Client: My target is a DUF3581 domain-containing protein from Gammaproteobacteria: MQIQEFFTPGPENADQFSFTREQASRFAKFVANDYNPIHDVDAKRFCVPGDLLFAISLAKAGLSQSMKVDFTDMVTDGIQLSLQAAEAGQHQLTGDNDKCYLKLTYSGEHSENAELISKLSESYVAYSGLTFPHILVPLMREQNVMINPARPLVIYEGAELELERLDLNDAELVGAESKLLVEGKRGTVTLGFDIVSNGTRVGHGEKRMVLSGLREFDEQAMTDVVAYYKDRQTQFVDA

My starting design is a 70-residue minibinder: VPTEILMMMMEFFEENKDEFPPKFFRLYSLLEEYEEMMEDGDDDEDIEEILDEIFEEFEELFQEYMKRRQ

Here is the predicted structure of the unmutated complex.
Amino acid sequence: MQIQEFFTPGPENADQFSFTREQASRFAKFVANDYNPIHDVDAKRFCVPGDLLFAISLAKAGLSQSMKVDFTDMVTDGIQLSLQAAEAGQHQLTGDNDKCYLKLTYSGEHSENAELISKLSESYVAYSGLTFPHILVPLMREQNVMINPARPLVIYEGAELELERLDLNDAELVGAESKLLVEGKRGTVTLGFDIVSNGTRVGHGEKRMVLSGLREFDEQAMTDVVAYYKDRQTQFVDA
Amino acid sequence: VPTEILMMMMEFFEENKDEFPPKFFRLYSLLEEYEEMMEDGDDDEDIEEILDEIFEEFEELFQEYMKRRQ
């Protein structure tokens, strides 16, 4: 993955960067296979994908044995951002508007191996493309709940991973146990994964999400939502 | 629910967001969705539904905050 295609370095300071709507939308659709309308170039409340922010954080900060991302605000196009060391074991993504958009916490051994980081990031981002139709829908059906089909809201709150070692030449995410805890109209989701290198499990992690507006599962309503999502996949062509 | 209560929630949020980032981001995300629904003129029932979620999240956060101070 050529992460440099998906952000714009700052004109006066190469340590700063920003996103255009085109860059973030192209990443969402053609790298992450994420067709959420919030990432459309003409979205009213445009939002940069969290997976893009995580991938850039790894590319700029490197890879540690323990990594945790917590999203703290929504990034939109045009904000001049920098990833800055805050305190020991922490970086923060801050804007020229003094907001903090994510916190990156890390510990253990460190690697700046670009090939490993790129392979891990590619697999991490590609794993996201399976989330809605292949992980979330079955979890919701199993518990007889669903998101609001008229206003789907899935909140990506953060992610974390642990690696047993860093002397690796590849890394691939493989789905592991995922869980949905329903509390009234709210669903708390953990999307578990293992990290595999040359067929050997070398780590694990999870993505954390919240489902909102939960109501009783309706098979026809869910079928329509999935069909709409699949139809969007045919509407966009990478240039 | 009255505007004063929402403003009090926002003040508490701003004063404590560094201690509970995932829960504050969740509340912030719900508030953004609420604002969009108001702009789009969504049905009152849908608006009340998300407001209920917002207050449930805030109540849980506030109770957690009070627990820590004991």

How does it sit?

Consultant: The structures and binding effects here are all computed rather than measured. In binder helix 2, Phe25 rests against target Phe71 through Met74 and Ile155, while acidic side chains farther along meet target Lys44, Arg45 and Arg151. Helix 3 presents glutamates to target Lys185, Arg186, Ser212 and Arg215.

Client: I'm worried Phe25→Ala with Glu35→Tyr might wreck binding. Should I be?

Consultant: Yes, binding is predicted to worsen sharply, with no reliable placement on the target. Alanine removes a broadly packed ring, whereas binder Glu35 only grazes target Arg45, but this step cannot separate the swaps. The start remains the working design.

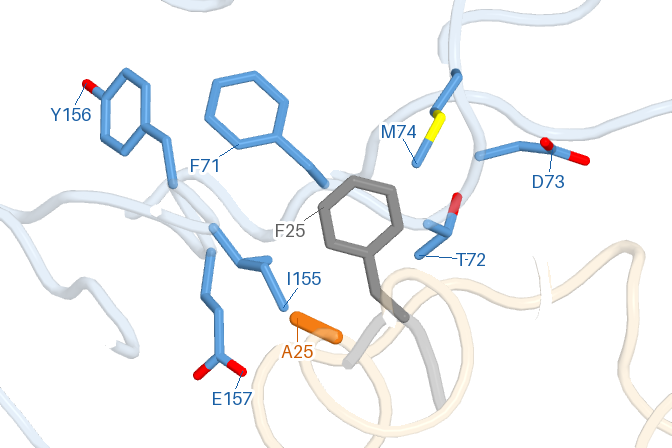
Phe25→Ala overlaid on the earlier pose near target Phe71, Met74 and Ile155, with the old side chain gray, the new orange and target residues blue. Only one of the repeated predictions is pictured each time, with dashes for its possible hydrogen bonds; some don't hold up in repeat predictions, and the text doesn't count them.

Client: True or false: Phe25→Arg alone would outperform the working design.

Consultant: False, it is expected to do far worse, again without a dependable pose, and is dropped. A long, charged side chain may fit poorly where the ring meets the target's nonpolar Met74 and Ile155.

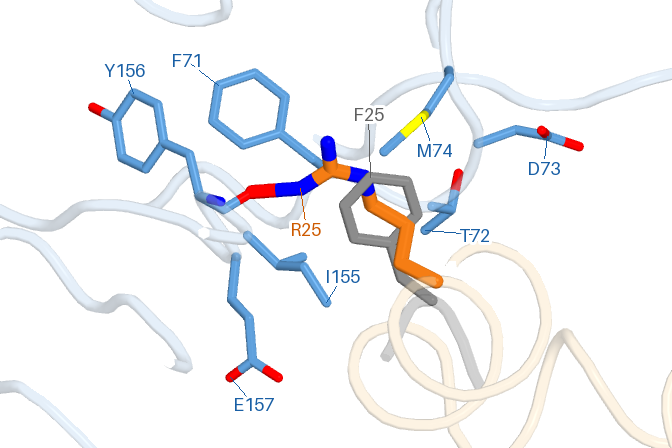
Phe25→Arg beside target Phe71, Met74 and Ile155.

Client: Is binding gained or reduced with Arg26→Val and Tyr28→Asn?

Consultant: Neither; predicted binding is about the same, so neither is kept. Valine gives up the salt bridge to target Glu157, but reaches Ile155 and removes a positive charge near Arg186. Asparagine hydrogen-bonds to target Asp73 where tyrosine leans on it. These trades may cancel.

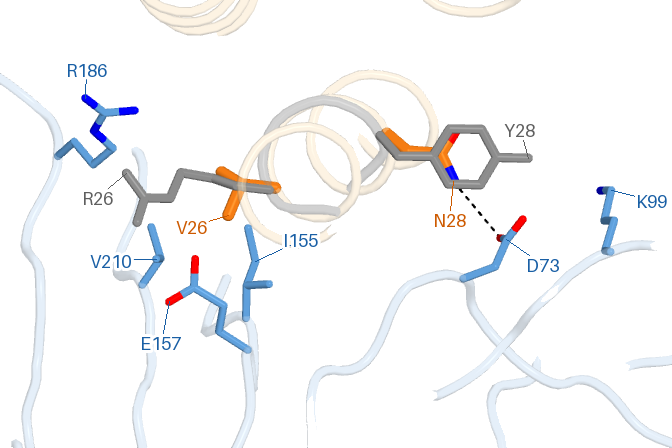
Arg26→Val and Tyr28→Asn with target Asp73, Ile155, Glu157 and Arg186.

Client: Tell me whether Tyr28→Lys with Glu32→Phe improves affinity.

Consultant: Yes, predicted affinity improves, and both join the working design. Lysine adds a salt bridge to target Asp73 and a hydrogen bond to Thr72's backbone. Phenylalanine surrenders the salt bridge with target Arg45 but lies against Ile38, Arg45 and Met74. Charge pairing, nonpolar burial or both could be responsible.

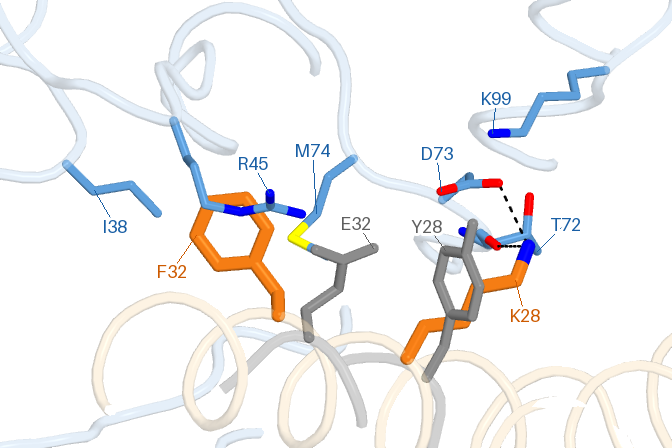
Tyr28→Lys and Glu32→Phe with target Ile38, Arg45, Asp73 and Met74.

Client: Could Pro22→Val boost binding?

Consultant: Yes, a boost is predicted, and valine stays. Proline only brushes target Asp70 and Glu157; valine settles against both, and binder Pro21 now meets target Thr72. The beginning of helix 2 probably fits more snugly.

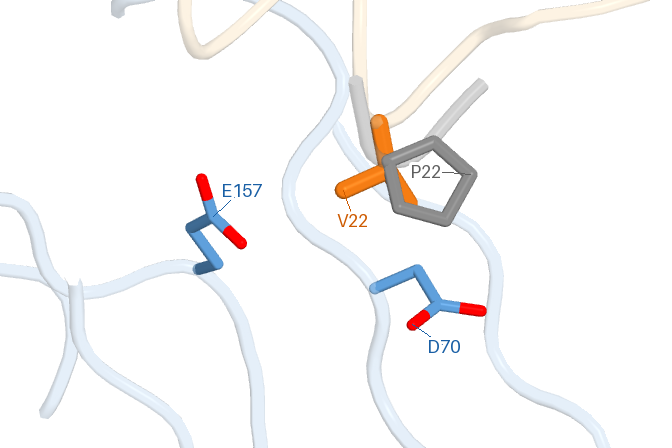
Pro22→Val beside target Asp70 and Glu157.

Client: Should I worry that Phe25→Asn might wreck binding?

Consultant: No, it seems to leave modelled binding alone, so the working design stands. Asparagine loses the ring's contacts with target Met74, Ile155 and Glu157, but keeps Thr72 and Asp73 and hydrogen-bonds to Phe71's backbone. That bond may compensate, or this design may depend little on the ring.

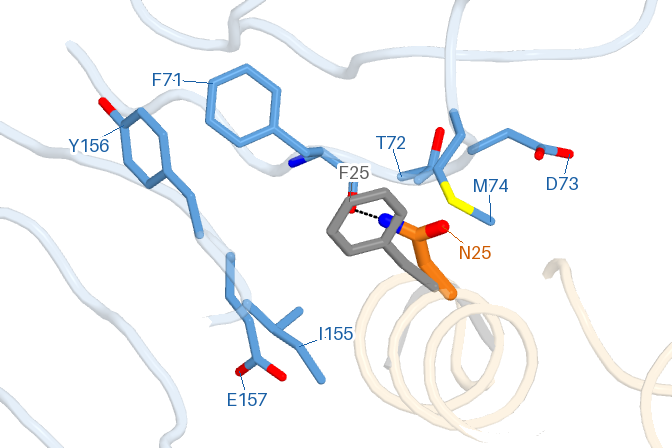
Phe25→Asn near target Phe71, Thr72 and Asp73.

Client: True or false: Phe24→Asn, Lys28→Ala and Leu30→Asp together would beat the working design.

Consultant: False, they are predicted to fall far short, with no convincing pose, and are discarded. Alanine cannot keep the salt bridge to target Asp73, and aspartate puts charge where leucine meets nonpolar target Ile155. Either could hurt. Binder Phe24 hardly reaches the target, though its swap may contribute too.

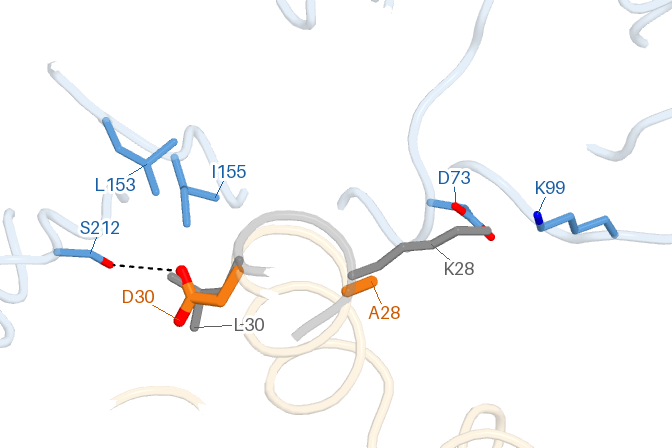
Leu30→Asp and Lys28→Ala with target Asp73, Leu153 and Ile155.

Client: Is binding gained or reduced with Phe24→Lys and Arg26→Leu?

Consultant: Reduced, in the predictions, so both are dropped. Lysine loses the ring's faint touch on target Thr72 and Asp73. Leucine lies against target Arg186 and Val210 but forfeits the Glu157 salt bridge. The earlier valine variant loses that bridge without a net penalty, so the contacts don't fully explain this.

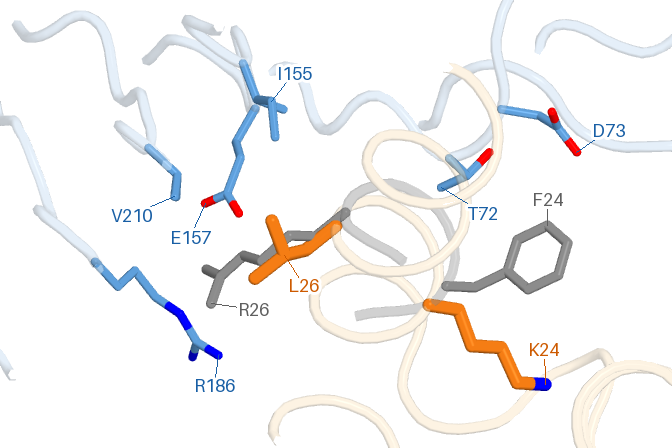
Arg26→Leu and Phe24→Lys with target Thr72, Glu157, Arg186 and Val210.

Client: Tell me whether Lys28→Asn, Glu49→Asp and Glu53→Trp improve affinity.

Consultant: No, computed affinity drops, and none is kept. Asparagine loses the salt bridge to target Asp73, and the shorter aspartate holds target Lys185 but not Arg215. Tryptophan spreads over target Arg186 and Val210 through Ser212, sacrificing hydrogen bonds to Ser212 and Gly213's backbone. Extra packing and new salt bridges elsewhere apparently cannot repay those losses.

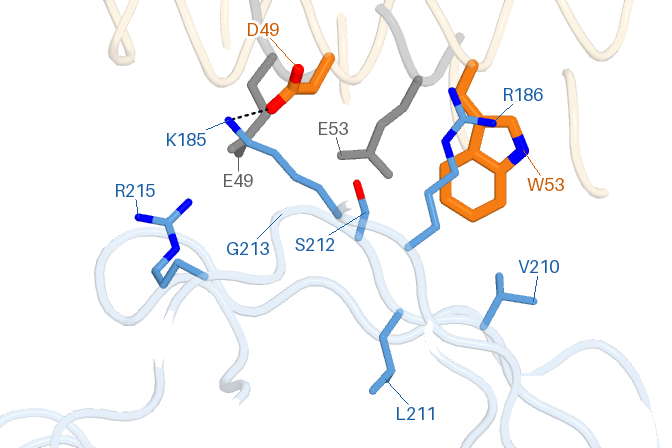
Glu53→Trp and Glu49→Asp with target Lys185, Ser212, Gly213 and Arg215.

Client: Could Phe25→Ala with Glu33→His boost binding?

Consultant: No, binding is expected to stay level, leaving the working design as it is. Alanine touches only target Thr72; histidine keeps target Leu153 but loses a salt bridge to Arg45. The ring thus looks dispensable here. Both the background and the partner swap differ from the first step, and either could explain the contrast.

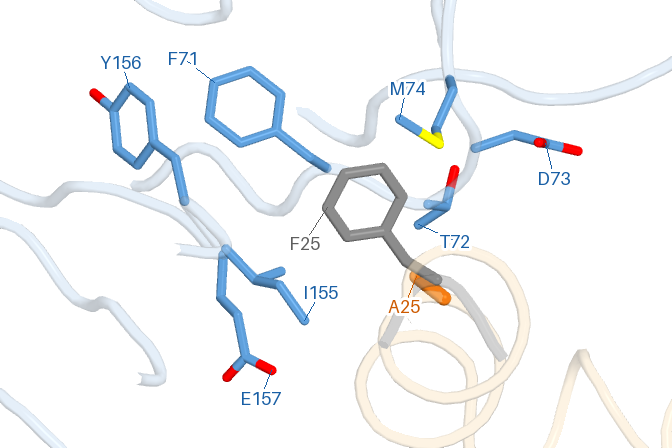
Phe25→Ala near target Thr72, Met74 and Ile155.

Client: I'm worried about Glu53→Leu with Glu57→Gln. Should I be?

Consultant: Yes, binding is predicted to worsen, so the glutamates stay. Leucine still rests on target Lys185 and Ser212 but cannot hydrogen-bond to Ser212 or Gly213. Neutral glutamine loses the salt bridge to target Arg186. This basic patch seems to prefer some acidity opposite it.

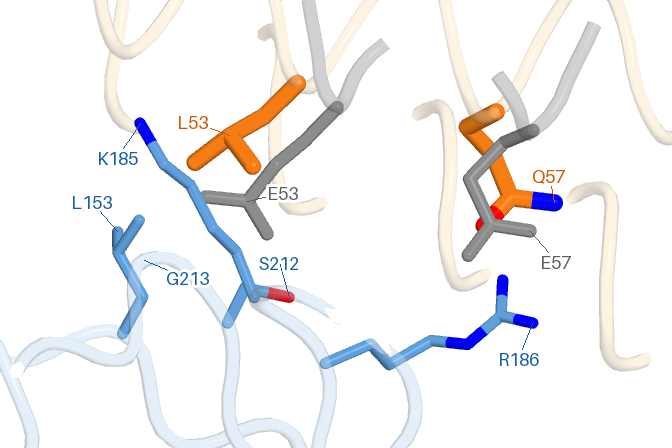
Glu53→Leu and Glu57→Gln with target Lys185, Arg186 and Ser212.

Client: True or false: Phe25→Asn, Ser29→Ile and Glu33→His would outperform the working design.

Consultant: True, by prediction, and all three are carried forward. Asparagine again trades ring packing for a bond to target Phe71's backbone. Isoleucine covers target Met74 and Ile155, where serine meets only Ile155. Histidine drops the target Arg45 bridge and lies against Arg151 and Leu153. Since the asparagine and histidine each appear in level steps, isoleucine plausibly helps by covering surface the ring vacates, but it is never tested alone.

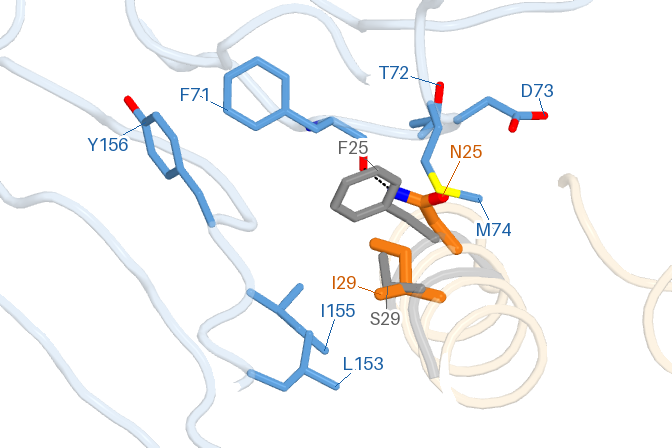
Phe25→Asn and Ser29→Ile with target Phe71, Met74 and Ile155.

Client: Is binding gained or reduced with Lys17→His, Asp18→Ala and Glu36→Asp?

Consultant: Neither; modelled binding hardly moves, and none is adopted. The helix 1 positions have little or no target contact either way. Binder Asp36 gains salt bridges to target Lys44 and Arg45, perhaps offset as binder Glu39 loses its bridge and Asn25 its hydrogen bond.

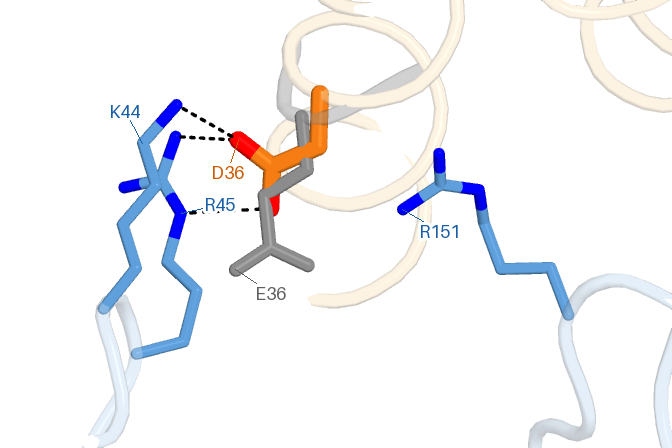
Glu36→Asp near target Lys44, Arg45 and Arg151.

Client: Tell me whether Val22→Phe, Glu39→Ala and Glu53→His improve affinity.

Consultant: No, predicted affinity drops, so the working design is unchanged. Phenylalanine keeps target Asp70 but loses Glu157, and alanine abandons the salt bridge to target Arg45. Histidine still hydrogen-bonds to target Ser212, but no longer to Gly213. Any of these losses could matter.

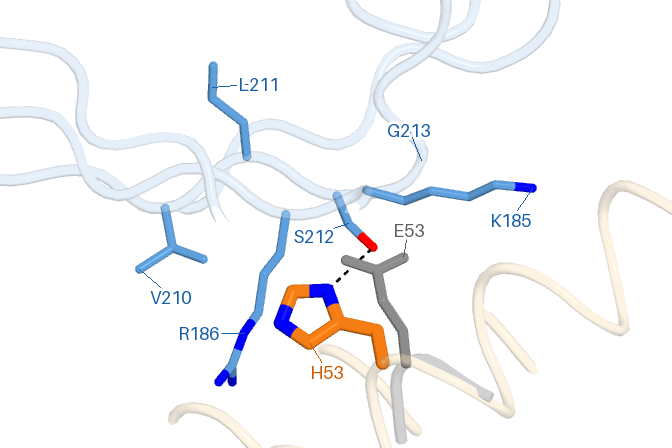
Glu53→His beside target Arg186, Ser212 and Gly213.

Client: Could Phe32→Asn with Glu57→Leu boost binding?

Consultant: No, computed binding stays about level, and neither is kept. Asparagine retains target Arg45 but leaves Met74, while leucine loses the salt bridge to target Arg186. The contacts don't explain why this costs so little.

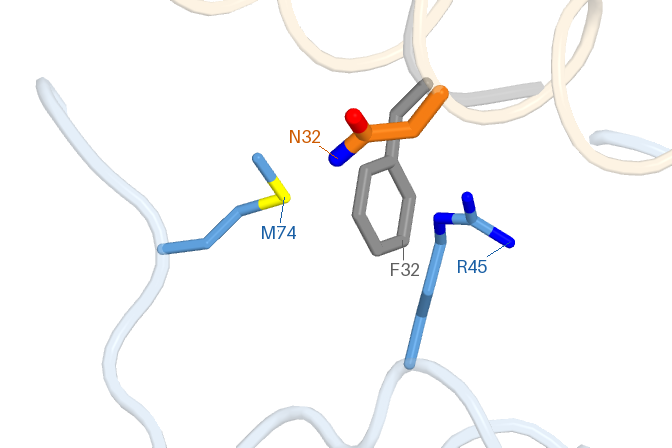
Phe32→Asn beside target Arg45 and Met74.

Client: Which design comes out best overall?

Consultant: The one carrying Pro22→Val, Phe25→Asn, Tyr28→Lys, Ser29→Ile, Glu32→Phe and Glu33→His. It has a confidently modelled interface and is predicted to bind far better than the start: VPTEILMMMMEFFEENKDEFPVKFNRLKILLFHYEEMMEDGDDDEDIEEILDEIFEEFEELFQEYMKRRQ

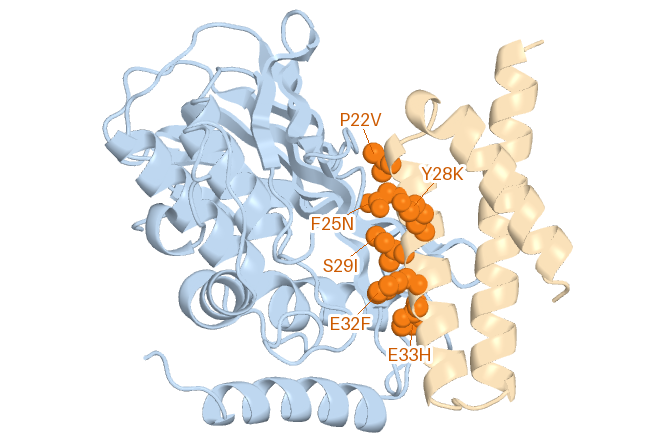
The final complex, with the target pale blue, the binder pale orange and side chains that differ from the start as orange spheres.

Client: So what does this target want from a binder?

Consultant: On binder helix 2, the predictions favor compact Val22 against target Asp70 and Glu157, the only gain traced to a single swap. In combination, they favor positive Lys28 opposite target Asp73, nonpolar Ile29 and Phe32 around target Met74, and His33 against target Leu153. Alongside these, polar Asn25 can bond to the target's backbone.

They also favor acidic side chains facing target Arg45, Arg151, Lys185 and Arg215. Binder Glu53, hydrogen-bonded to target Ser212 and Gly213, looks worth preserving: every step replacing it fares worse, though always with other swaps. Binder Phe32 and Glu57 appear more negotiable.

The predictions argue against arginine at binder position 25 and, less certainly, against removing Lys28's charge or putting an acid at position 30, beside the target's nonpolar Ile155.